# Side-chain changes in a nanobody against a ketosteroid isomerase-like protein

The target was a ketosteroid isomerase-like protein from Mucilaginibacter.

Target sequence: MTNKEIIAQVIEAFDNSDGATITSHMTDDVEWHMLGDQVYSGIETVKKFFNDNQDMKVTSSLKNHIIADGDTIVVNGEITCTISNGDLCNMYYCDIYELENFRIKKLTSYIVDKKG

Starting nanobody, numbered sequentially along the chain: QVQLQESGGGLVQAGGSLRLSCAASGTIARFYEMGWYRQAPGKEREFVATIRSNGETNYADSVKGRFTISRDNAKNTVYLQMNSLKPEDTAVYYCAVLRISRFVFEYWGQGTQVTVSS

Backbone model:
Amino acid sequence: MTNKEIIAQVIEAFDNSDGATITSHMTDDVEWHMLGDQVYSGIETVKKFFNDNQDMKVTSSLKNHIIADGDTIVVNGEITCTISNGDLCNMYYCDIYELENFRIKKLTSYIVDKKG
Amino acid sequence: QVQLQESGGGLVQAGGSLRLSCAASGTIARFYEMGWYRQAPGKEREFVATIRSNGETNYADSVKGRFTISRDNAKNTVYLQMNSLKPEDTAVYYCAVLRISRFVFEYWGQGTQVTVSS
Repeated sequence: MTNKEIIAQVIEAFDNSDGATITSHMTDDVEWHMLGDQVYSGIETVKKFFNDNQDMKVTSSLKNHIIADGDTIVVNGEITCTISNGDLCNMYYCDIYELENFRIKKLTSYIVDKKG
Repeated sequence: QVQLQESGGGLVQAGGSLRLSCAASGTIARFYEMGWYRQAPGKEREFVATIRSNGETNYADSVKGRFTISRDNAKNTVYLQMNSLKPEDTAVYYCAVLRISRFVFEYWGQGTQVTVSS
């Protein structure tokens, strides 16, 4: 299974909020850098993030590109949700996956609000 | 995870003022949007006001000119200054916070009662 095929499975698991599948593809010392927010270090911290956030707002997502170069996979796309005041939240995202031995060692997530 | 605590509610005469506060706690560094909603007995919850991290505000028509929303990002706290209160403003007021990171999260407080007597 190629790095690109592994990340395709991870992307599908994000759409389904399947934290177990996502973390199954990570190294024990994984780092997840959610830029502008927080860094989550180590697999147990990432597992706790998913366990603590089962109330995530329902979103729809569009994957624009998946670009592979060796152990680096870049995915960009768009996320849309409806929030409680009736407004849409529309965002662009870019995720950079760095793999080690077919497991995610580092994930860097950029998010940009379309309004700003 | 994120916990929201409202304060500042109470009983006030019509024409009076109250200031609501909502402090958010957790490991989150910054919220995209913070706001207030209200629910009167037997009615659906309705939007009151929001303020975004860039300072943009939005108000329900029924409160424009009487209510002012503000935030203190260092304290992760949102405020609602309510002036010229009317009996129709009587409701439980809920704080709500939108966190946007790689995911979208919407968090709600427990509510604080505001009662405006005629």

Every structure and outcome described here came from computational prediction rather than experiment.

## Leu98Thr and Glu106Ser

The affinity of the Leu98Thr/Glu106Ser candidate was estimated to be far lower than that of the incumbent, the starting design. In CDR3, Leu98 had packed against target Ile83, while Glu106 had formed a salt bridge with target Lys57 and hydrogen-bonded to target Ser84. The candidate could not be placed reliably, so the loss of hydrophobic surface and negative charge remained only a possible cause.

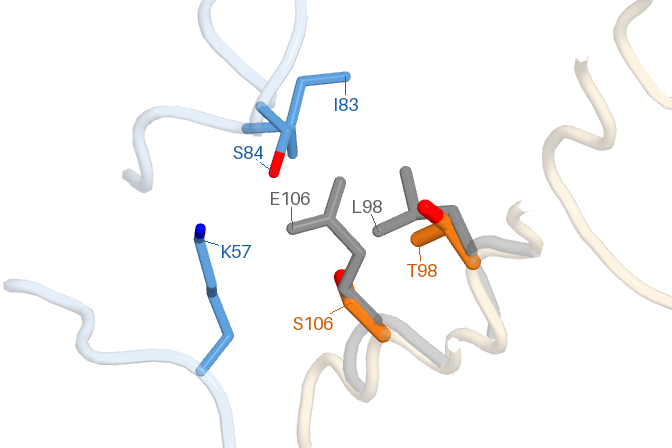
Leu98Thr and Glu106Ser overlaid on the incumbent's pose near target Lys57, Ile83 and Ser84, with old side chains gray, new ones orange and target residues blue. Only one of the repeated predictions is pictured each time, with dashes for its possible hydrogen bonds; the discussion ignores those that don't recur across predictions.

## Thr27Asn and Asn58Lys

Thr27Asn with Asn58Lys gave a stronger predicted binder, which became the incumbent. In CDR1, Asn27 retained hydrogen bonding to target Gln38. In CDR2, Asn58 had lacked stable contacts, whereas Lys58 reached the backbone of target Asn85 and formed a salt bridge with target Asp87. Binder Glu33 and Thr50 also gained hydrogen bonds to that asparagine. This polar network plausibly supplied the benefit, although neither change was tested alone.

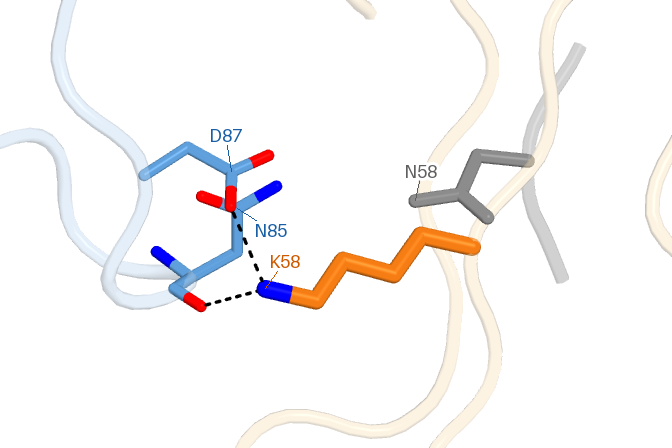
Asn58Lys with target Asn85 and Asp87.

## Phe31Ile and Ile100Leu

The Phe31Ile/Ile100Leu candidate was predicted to bind more favorably than the incumbent and replaced it. Position 31 in CDR1 made no lasting contact with either side chain, and Leu100 in CDR3 rested on target Cys89 and Met91 as isoleucine had. Any benefit may have been indirect, since binder Asn27 gained a hydrogen bond to target Asp37 and binder Arg30 settled against target Gly36 and Ile111.

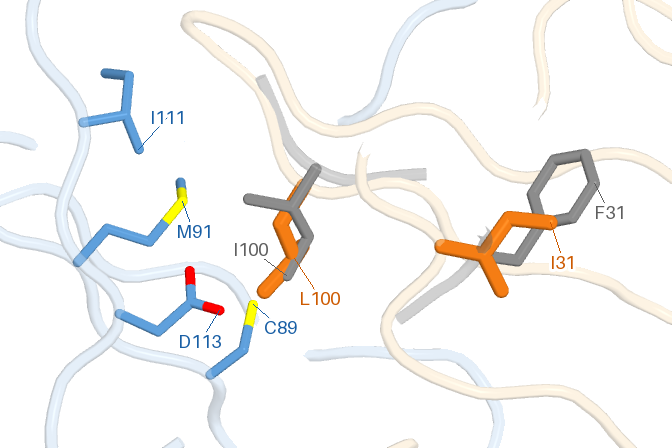
Phe31Ile and Ile100Leu with target Cys89, Met91, Ile111 and Asp113.

## Ala29Arg and Glu56Lys

With Ala29Arg and Glu56Lys, estimated affinity exceeded the incumbent's, and both changes were kept. Ala29 in CDR1 had only grazed target Gly36 and Asp37; the longer arginine packed against that aspartate and hydrogen-bonded to its backbone. Position 56 in CDR2 remained without stable contacts. Both changes added positive charge, which may have suited the acidic target surface.

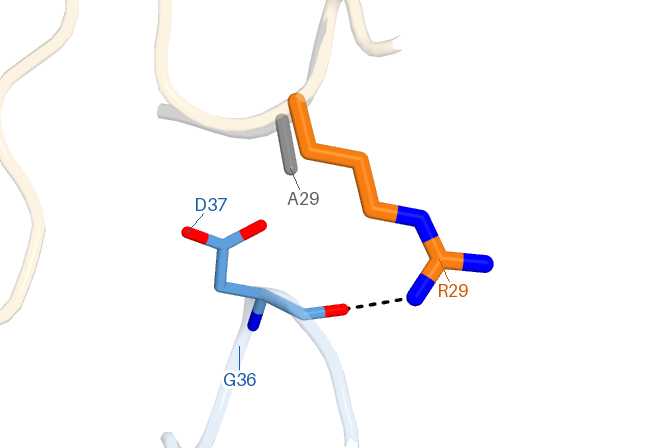
Ala29Arg with target Gly36 and Asp37.

## Val104Glu and Phe105Leu

The Val104Glu/Phe105Leu candidate was predicted to be a much weaker binder than the incumbent. In CDR3, Val104 had paired backbones with target Lys57 and packed against target Thr59 and Cys81, while Phe105 had covered target Phe49, Asn53 and Met56. No dependable pose emerged, but a carboxylate in a snug valine site and the loss of an aromatic ring were both plausible penalties.

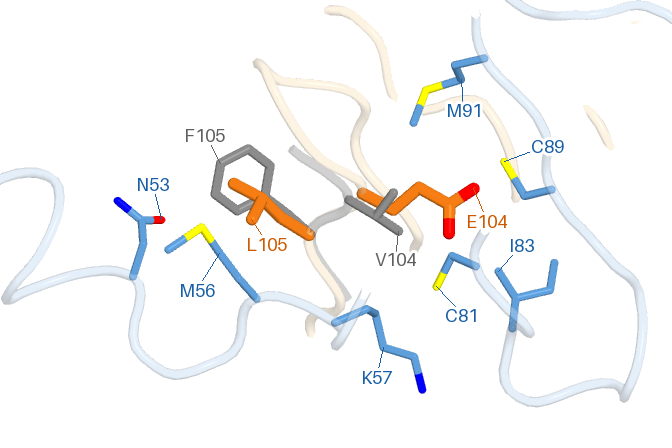
Val104Glu and Phe105Leu overlaid on the incumbent's pose near target Asn53, Met56, Lys57 and Cys81.

## Ile28Thr and Leu98Val

In simulations of the complex, the Ile28Thr/Leu98Val candidate was predicted to bind more favorably than the incumbent, which it succeeded. Position 28 in CDR1 had no persistent contact before or after, and Val98 preserved leucine's packing on target Ile83. Elsewhere, binder Tyr32 came to rest on target Cys89, and binder Glu106 hydrogen-bonded to the backbone of target Ser84. The smaller hydrophobic residue may have let its neighbours fit more closely.

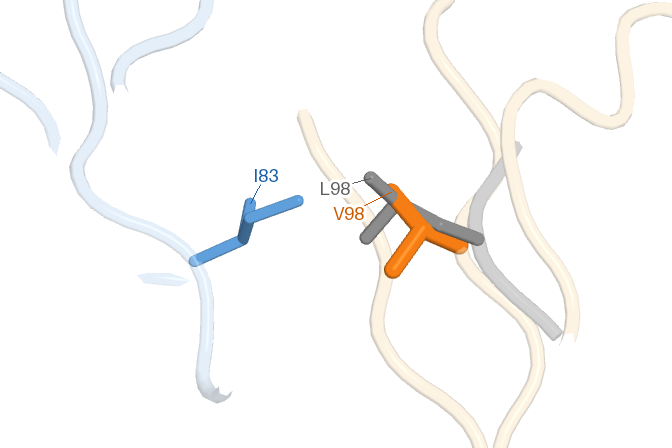
Leu98Val with target Ile83.

## Asn27Phe and Phe105Gln

Affinity was estimated to fall far below the incumbent's with Asn27Phe and Phe105Gln. Phe27 could not reproduce asparagine's hydrogen bonds to target Asp37 and Gln38. Gln105 only brushed the site where phenylalanine had packed against target Phe49, Asn53 and Met56. The pair thus put a ring at a polar site and an amide at a largely hydrophobic one, and either mismatch could have been costly.

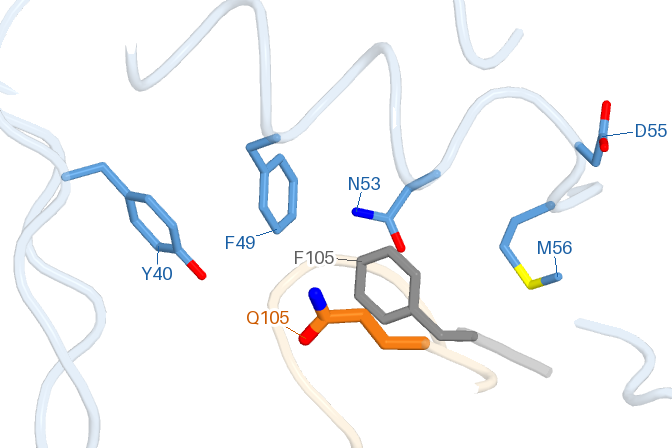
Phe105Gln with target Tyr40, Phe49, Asn53 and Met56.

## Arg102Ala and Tyr107Lys

Arg102Ala with Tyr107Lys yielded a weaker predicted binder than the incumbent. Arg102 in CDR3 had lain along target Met34, Tyr93, Ser109 and Ile111 and formed a salt bridge with target Asp95; alanine touched only the methionine. Lys107, also in CDR3, exchanged tyrosine's packing on target Asp55 for a hydrogen bond to target Asn53. The vacated arginine pocket seemed the likelier cause.

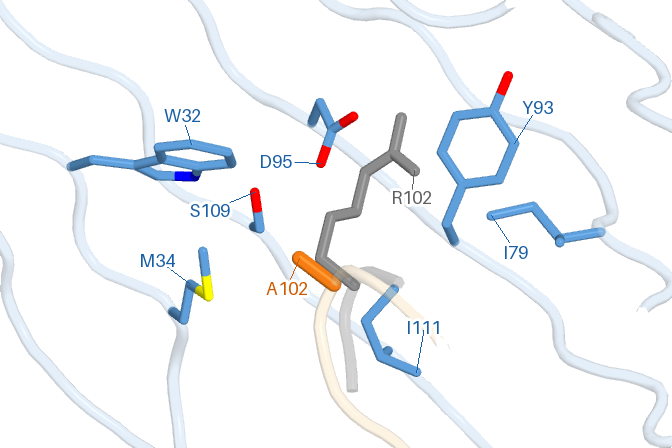
Arg102Ala with target Met34, Tyr93, Asp95, Ser109 and Ile111.

## Arg30Gln and Arg99Leu

Simulations predicted that the Arg30Gln/Arg99Leu candidate would bind far less favorably than the incumbent. Gln30 in CDR1 hydrogen-bonded to the backbone of target Gly36 but gave up arginine's salt bridge with target Asp113. Leu99 in CDR3 scarcely reached target Asp37, the former charge partner of Arg99. Neutral side chains apparently served these aspartates poorly.

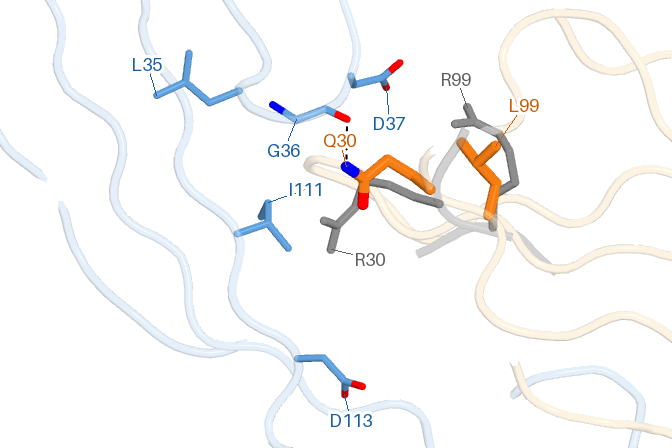
Arg30Gln and Arg99Leu with target Gly36, Asp37, Ile111 and Asp113.

## Ser101Phe and Arg102His

The Ser101Phe/Arg102His candidate's estimated affinity was much lower than the incumbent's. In CDR3, Phe101 added packing on target Met34 and Ile111 but lacked serine's hydrogen bond to target Asp37. His102 reached target Asp95 with a hydrogen bond in place of the salt bridge. Binder Phe103 also lost contact with target Trp32 and Met34, suggesting that the new rings disturbed the loop's fit.

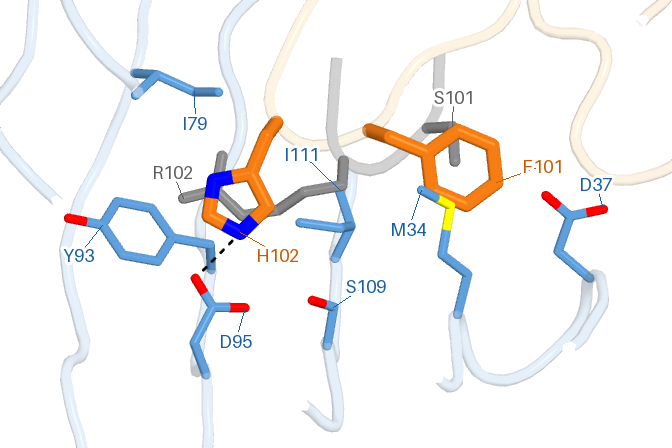
Ser101Phe and Arg102His with target Met34, Asp37, Tyr93, Asp95 and Ile111.

## Glu33Thr and Glu106Tyr

The Glu33Thr/Glu106Tyr candidate was a weaker binder than the incumbent in the predictions. Thr33 in CDR1 removed a like-charge approach to target Asp87 but lost the hydrogen bond to target Asn85. Tyr106 packed on target Ile83 and still bonded to the backbone of target Ser84, yet lacked glutamate's salt bridge with target Lys57 and backbone pairing with target Asp55. The polar losses presumably outweighed the gains.

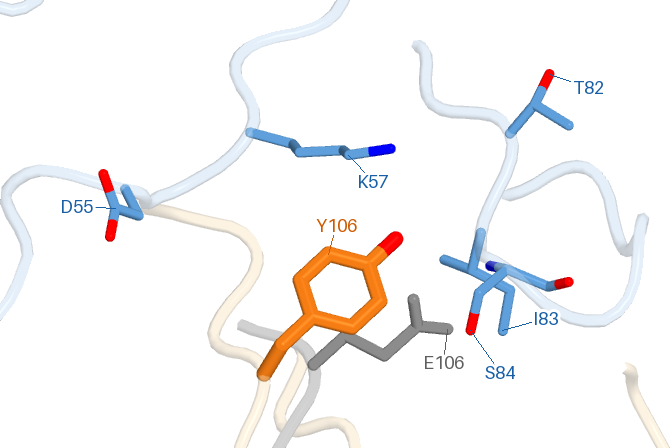
Glu106Tyr with target Asp55, Lys57, Ile83 and Ser84.

## Arg102Ile and Tyr107Met

Modelled binding was far less favorable with Arg102Ile and Tyr107Met than for the incumbent. Ile102 packed against target Trp32, Met34, Ser109 and Ile111 but left target Asp95 without its charge partner, and Met107 lost tyrosine's contact with target Asp55. Hydrophobic filling seemed a poor substitute for arginine, though the contacts did not explain why this setback was larger than the one with alanine.

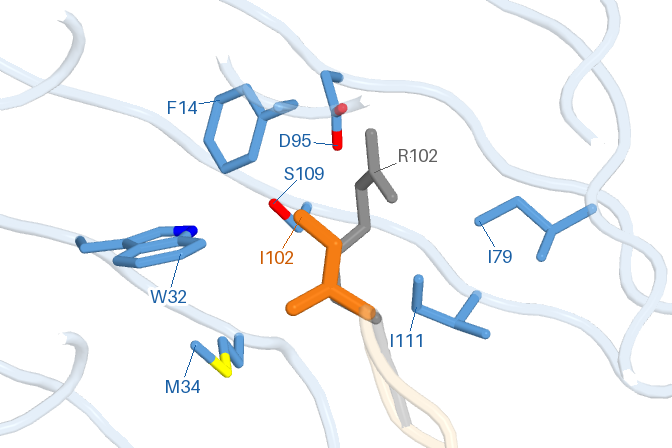
Arg102Ile with target Trp32, Met34, Asp95, Ser109 and Ile111.

## Phe103Ser and Glu106Asp

Phe103Ser with Glu106Asp had a far lower estimated affinity than the incumbent. Phe103 in CDR3 had occupied a hydrophobic pocket of target Phe14, Trp32, Met34, Phe49 and Met56, which serine left nearly empty. Asp106 still touched target Ser84 but, perhaps being too short, formed no salt bridge with target Lys57. Either loss could have accounted for the result.

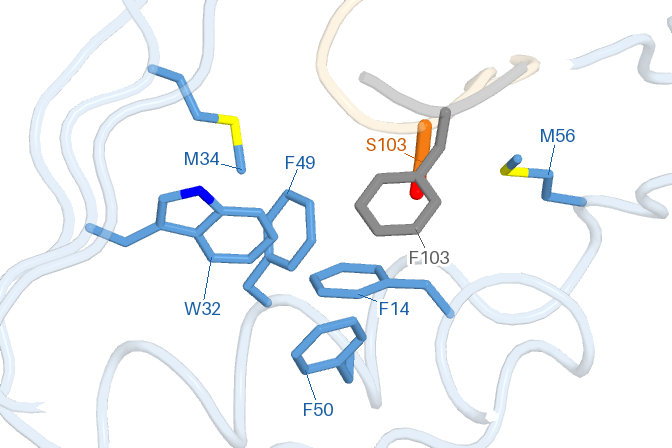
Phe103Ser with target Phe14, Trp32, Met34, Phe49 and Met56.

## Arg30Tyr and Tyr107Arg

Arg30Tyr and Tyr107Arg together made a weaker predicted binder than the incumbent. Like glutamine before it, Tyr30 engaged target Gly36 and Asp37 and abandoned target Ile111 and Asp113. Arg107, like lysine, traded packing on target Asp55 for a hydrogen bond to target Asn53. The new bonds apparently did not repay the lost salt bridge and packing.

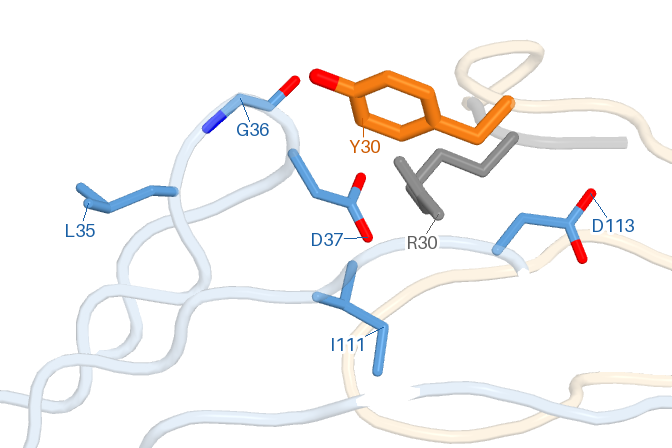
Arg30Tyr with target Gly36, Asp37, Ile111 and Asp113.

## Lys58Leu and Glu106Lys

From simulations, the Lys58Leu/Glu106Lys candidate was expected to bind much less favorably than the incumbent. Its position on the target was uncertain, so new contacts could not be assigned. Chemically, Leu58 could not replace lysine's salt bridge with target Asp87, and Lys106 would bring a positive charge toward target Lys57, where glutamate had been attracted.

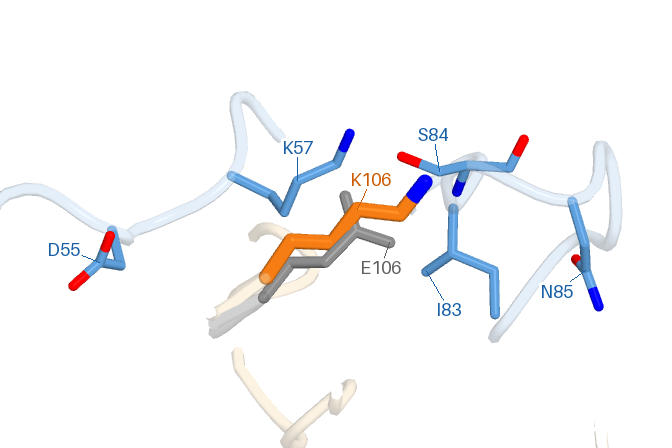
Glu106Lys overlaid on the incumbent's pose near target Asp55, Lys57 and Ser84.

## Asn27Thr and Glu106Ala

The affinity of the Asn27Thr/Glu106Ala candidate was estimated to be far below the incumbent's. Restoring Thr27 kept the hydrogen bond to target Gln38 but not that to target Asp37. Ala106 made only glancing contact with target Ser84 and none with target Asp55 or Lys57. The more extensive loss at position 106 probably mattered more.

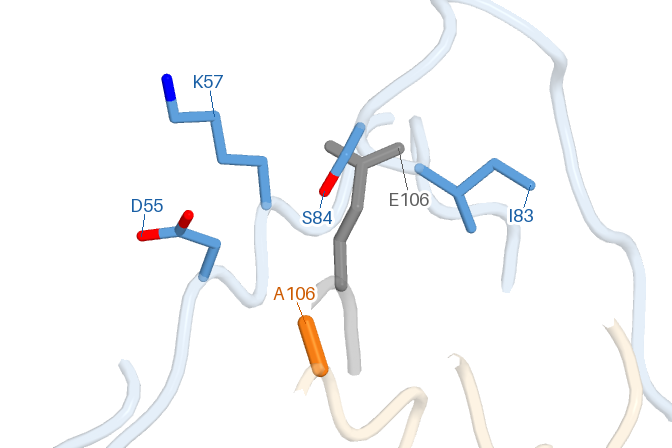
Glu106Ala with target Asp55, Lys57 and Ser84.

## Arg29Phe and Glu106Lys

Arg29Phe with Glu106Lys produced a much weaker predicted binder than the incumbent. Phe29 packed on target Gly36 and Asp37 without arginine's hydrogen bond. Lys106 left target Lys57, consistent with repulsion, for target Ile83 and the backbone of target Thr82. Binder Glu33 and Thr50 also lost their hydrogen bonds to target Asn85.

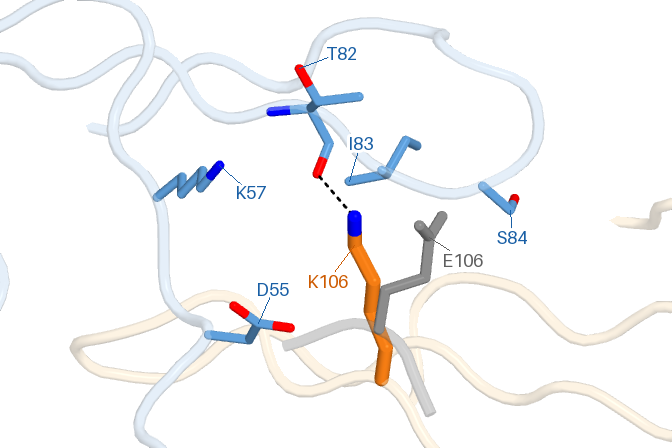
Glu106Lys with target Lys57, Thr82, Ile83 and Ser84.

## The final design and the target's preferences

The best design was the Ile28Thr/Leu98Val candidate, which also carried Thr27Asn, Ala29Arg, Phe31Ile, Glu56Lys, Asn58Lys and Ile100Leu. Its interface was modelled with confidence, and it was predicted to bind far better than the starting nanobody.

Final sequence: QVQLQESGGGLVQAGGSLRLSCAASGNTRRIYEMGWYRQAPGKEREFVATIRSNGKTKYADSVKGRFTISRDNAKNTVYLQMNSLKPEDTAVYYCAVVRLSRFVFEYWGQGTQVTVSS

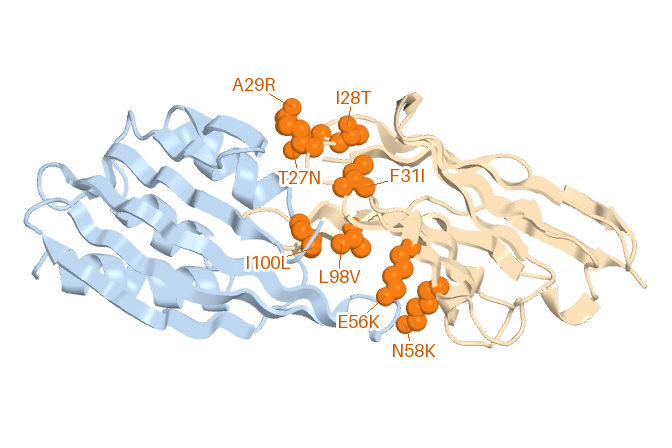
The final complex, with the target pale blue, the binder pale orange and side chains that differ from the start shown as orange spheres.

Because changes came in pairs, preferences at single positions remained inferences. The predictions favored a CDR3 with aromatic Phe103 and Phe105 on the target's hydrophobic surfaces and aliphatic residues at 98, 100 and 104. They also favored matched charges: binder Arg102 with target Asp95, Arg99 with target Asp37, Arg30 with target Asp113, Lys58 with target Asp87, and Glu106 with target Lys57. Around this core, the preferred binder offered hydrogen bonds from Asn27, Arg29 and Ser101 to target Asp37 and from Glu33 and Thr50 to target Asn85, with Tyr107 resting on target Asp55.

The predictions argued against neutralizing the paired charges, shrinking the phenylalanines, or placing polar groups at the hydrophobic positions. The most repeated warning concerned binder Glu106, since every candidate that replaced it, even with aspartate, was predicted to bind less well.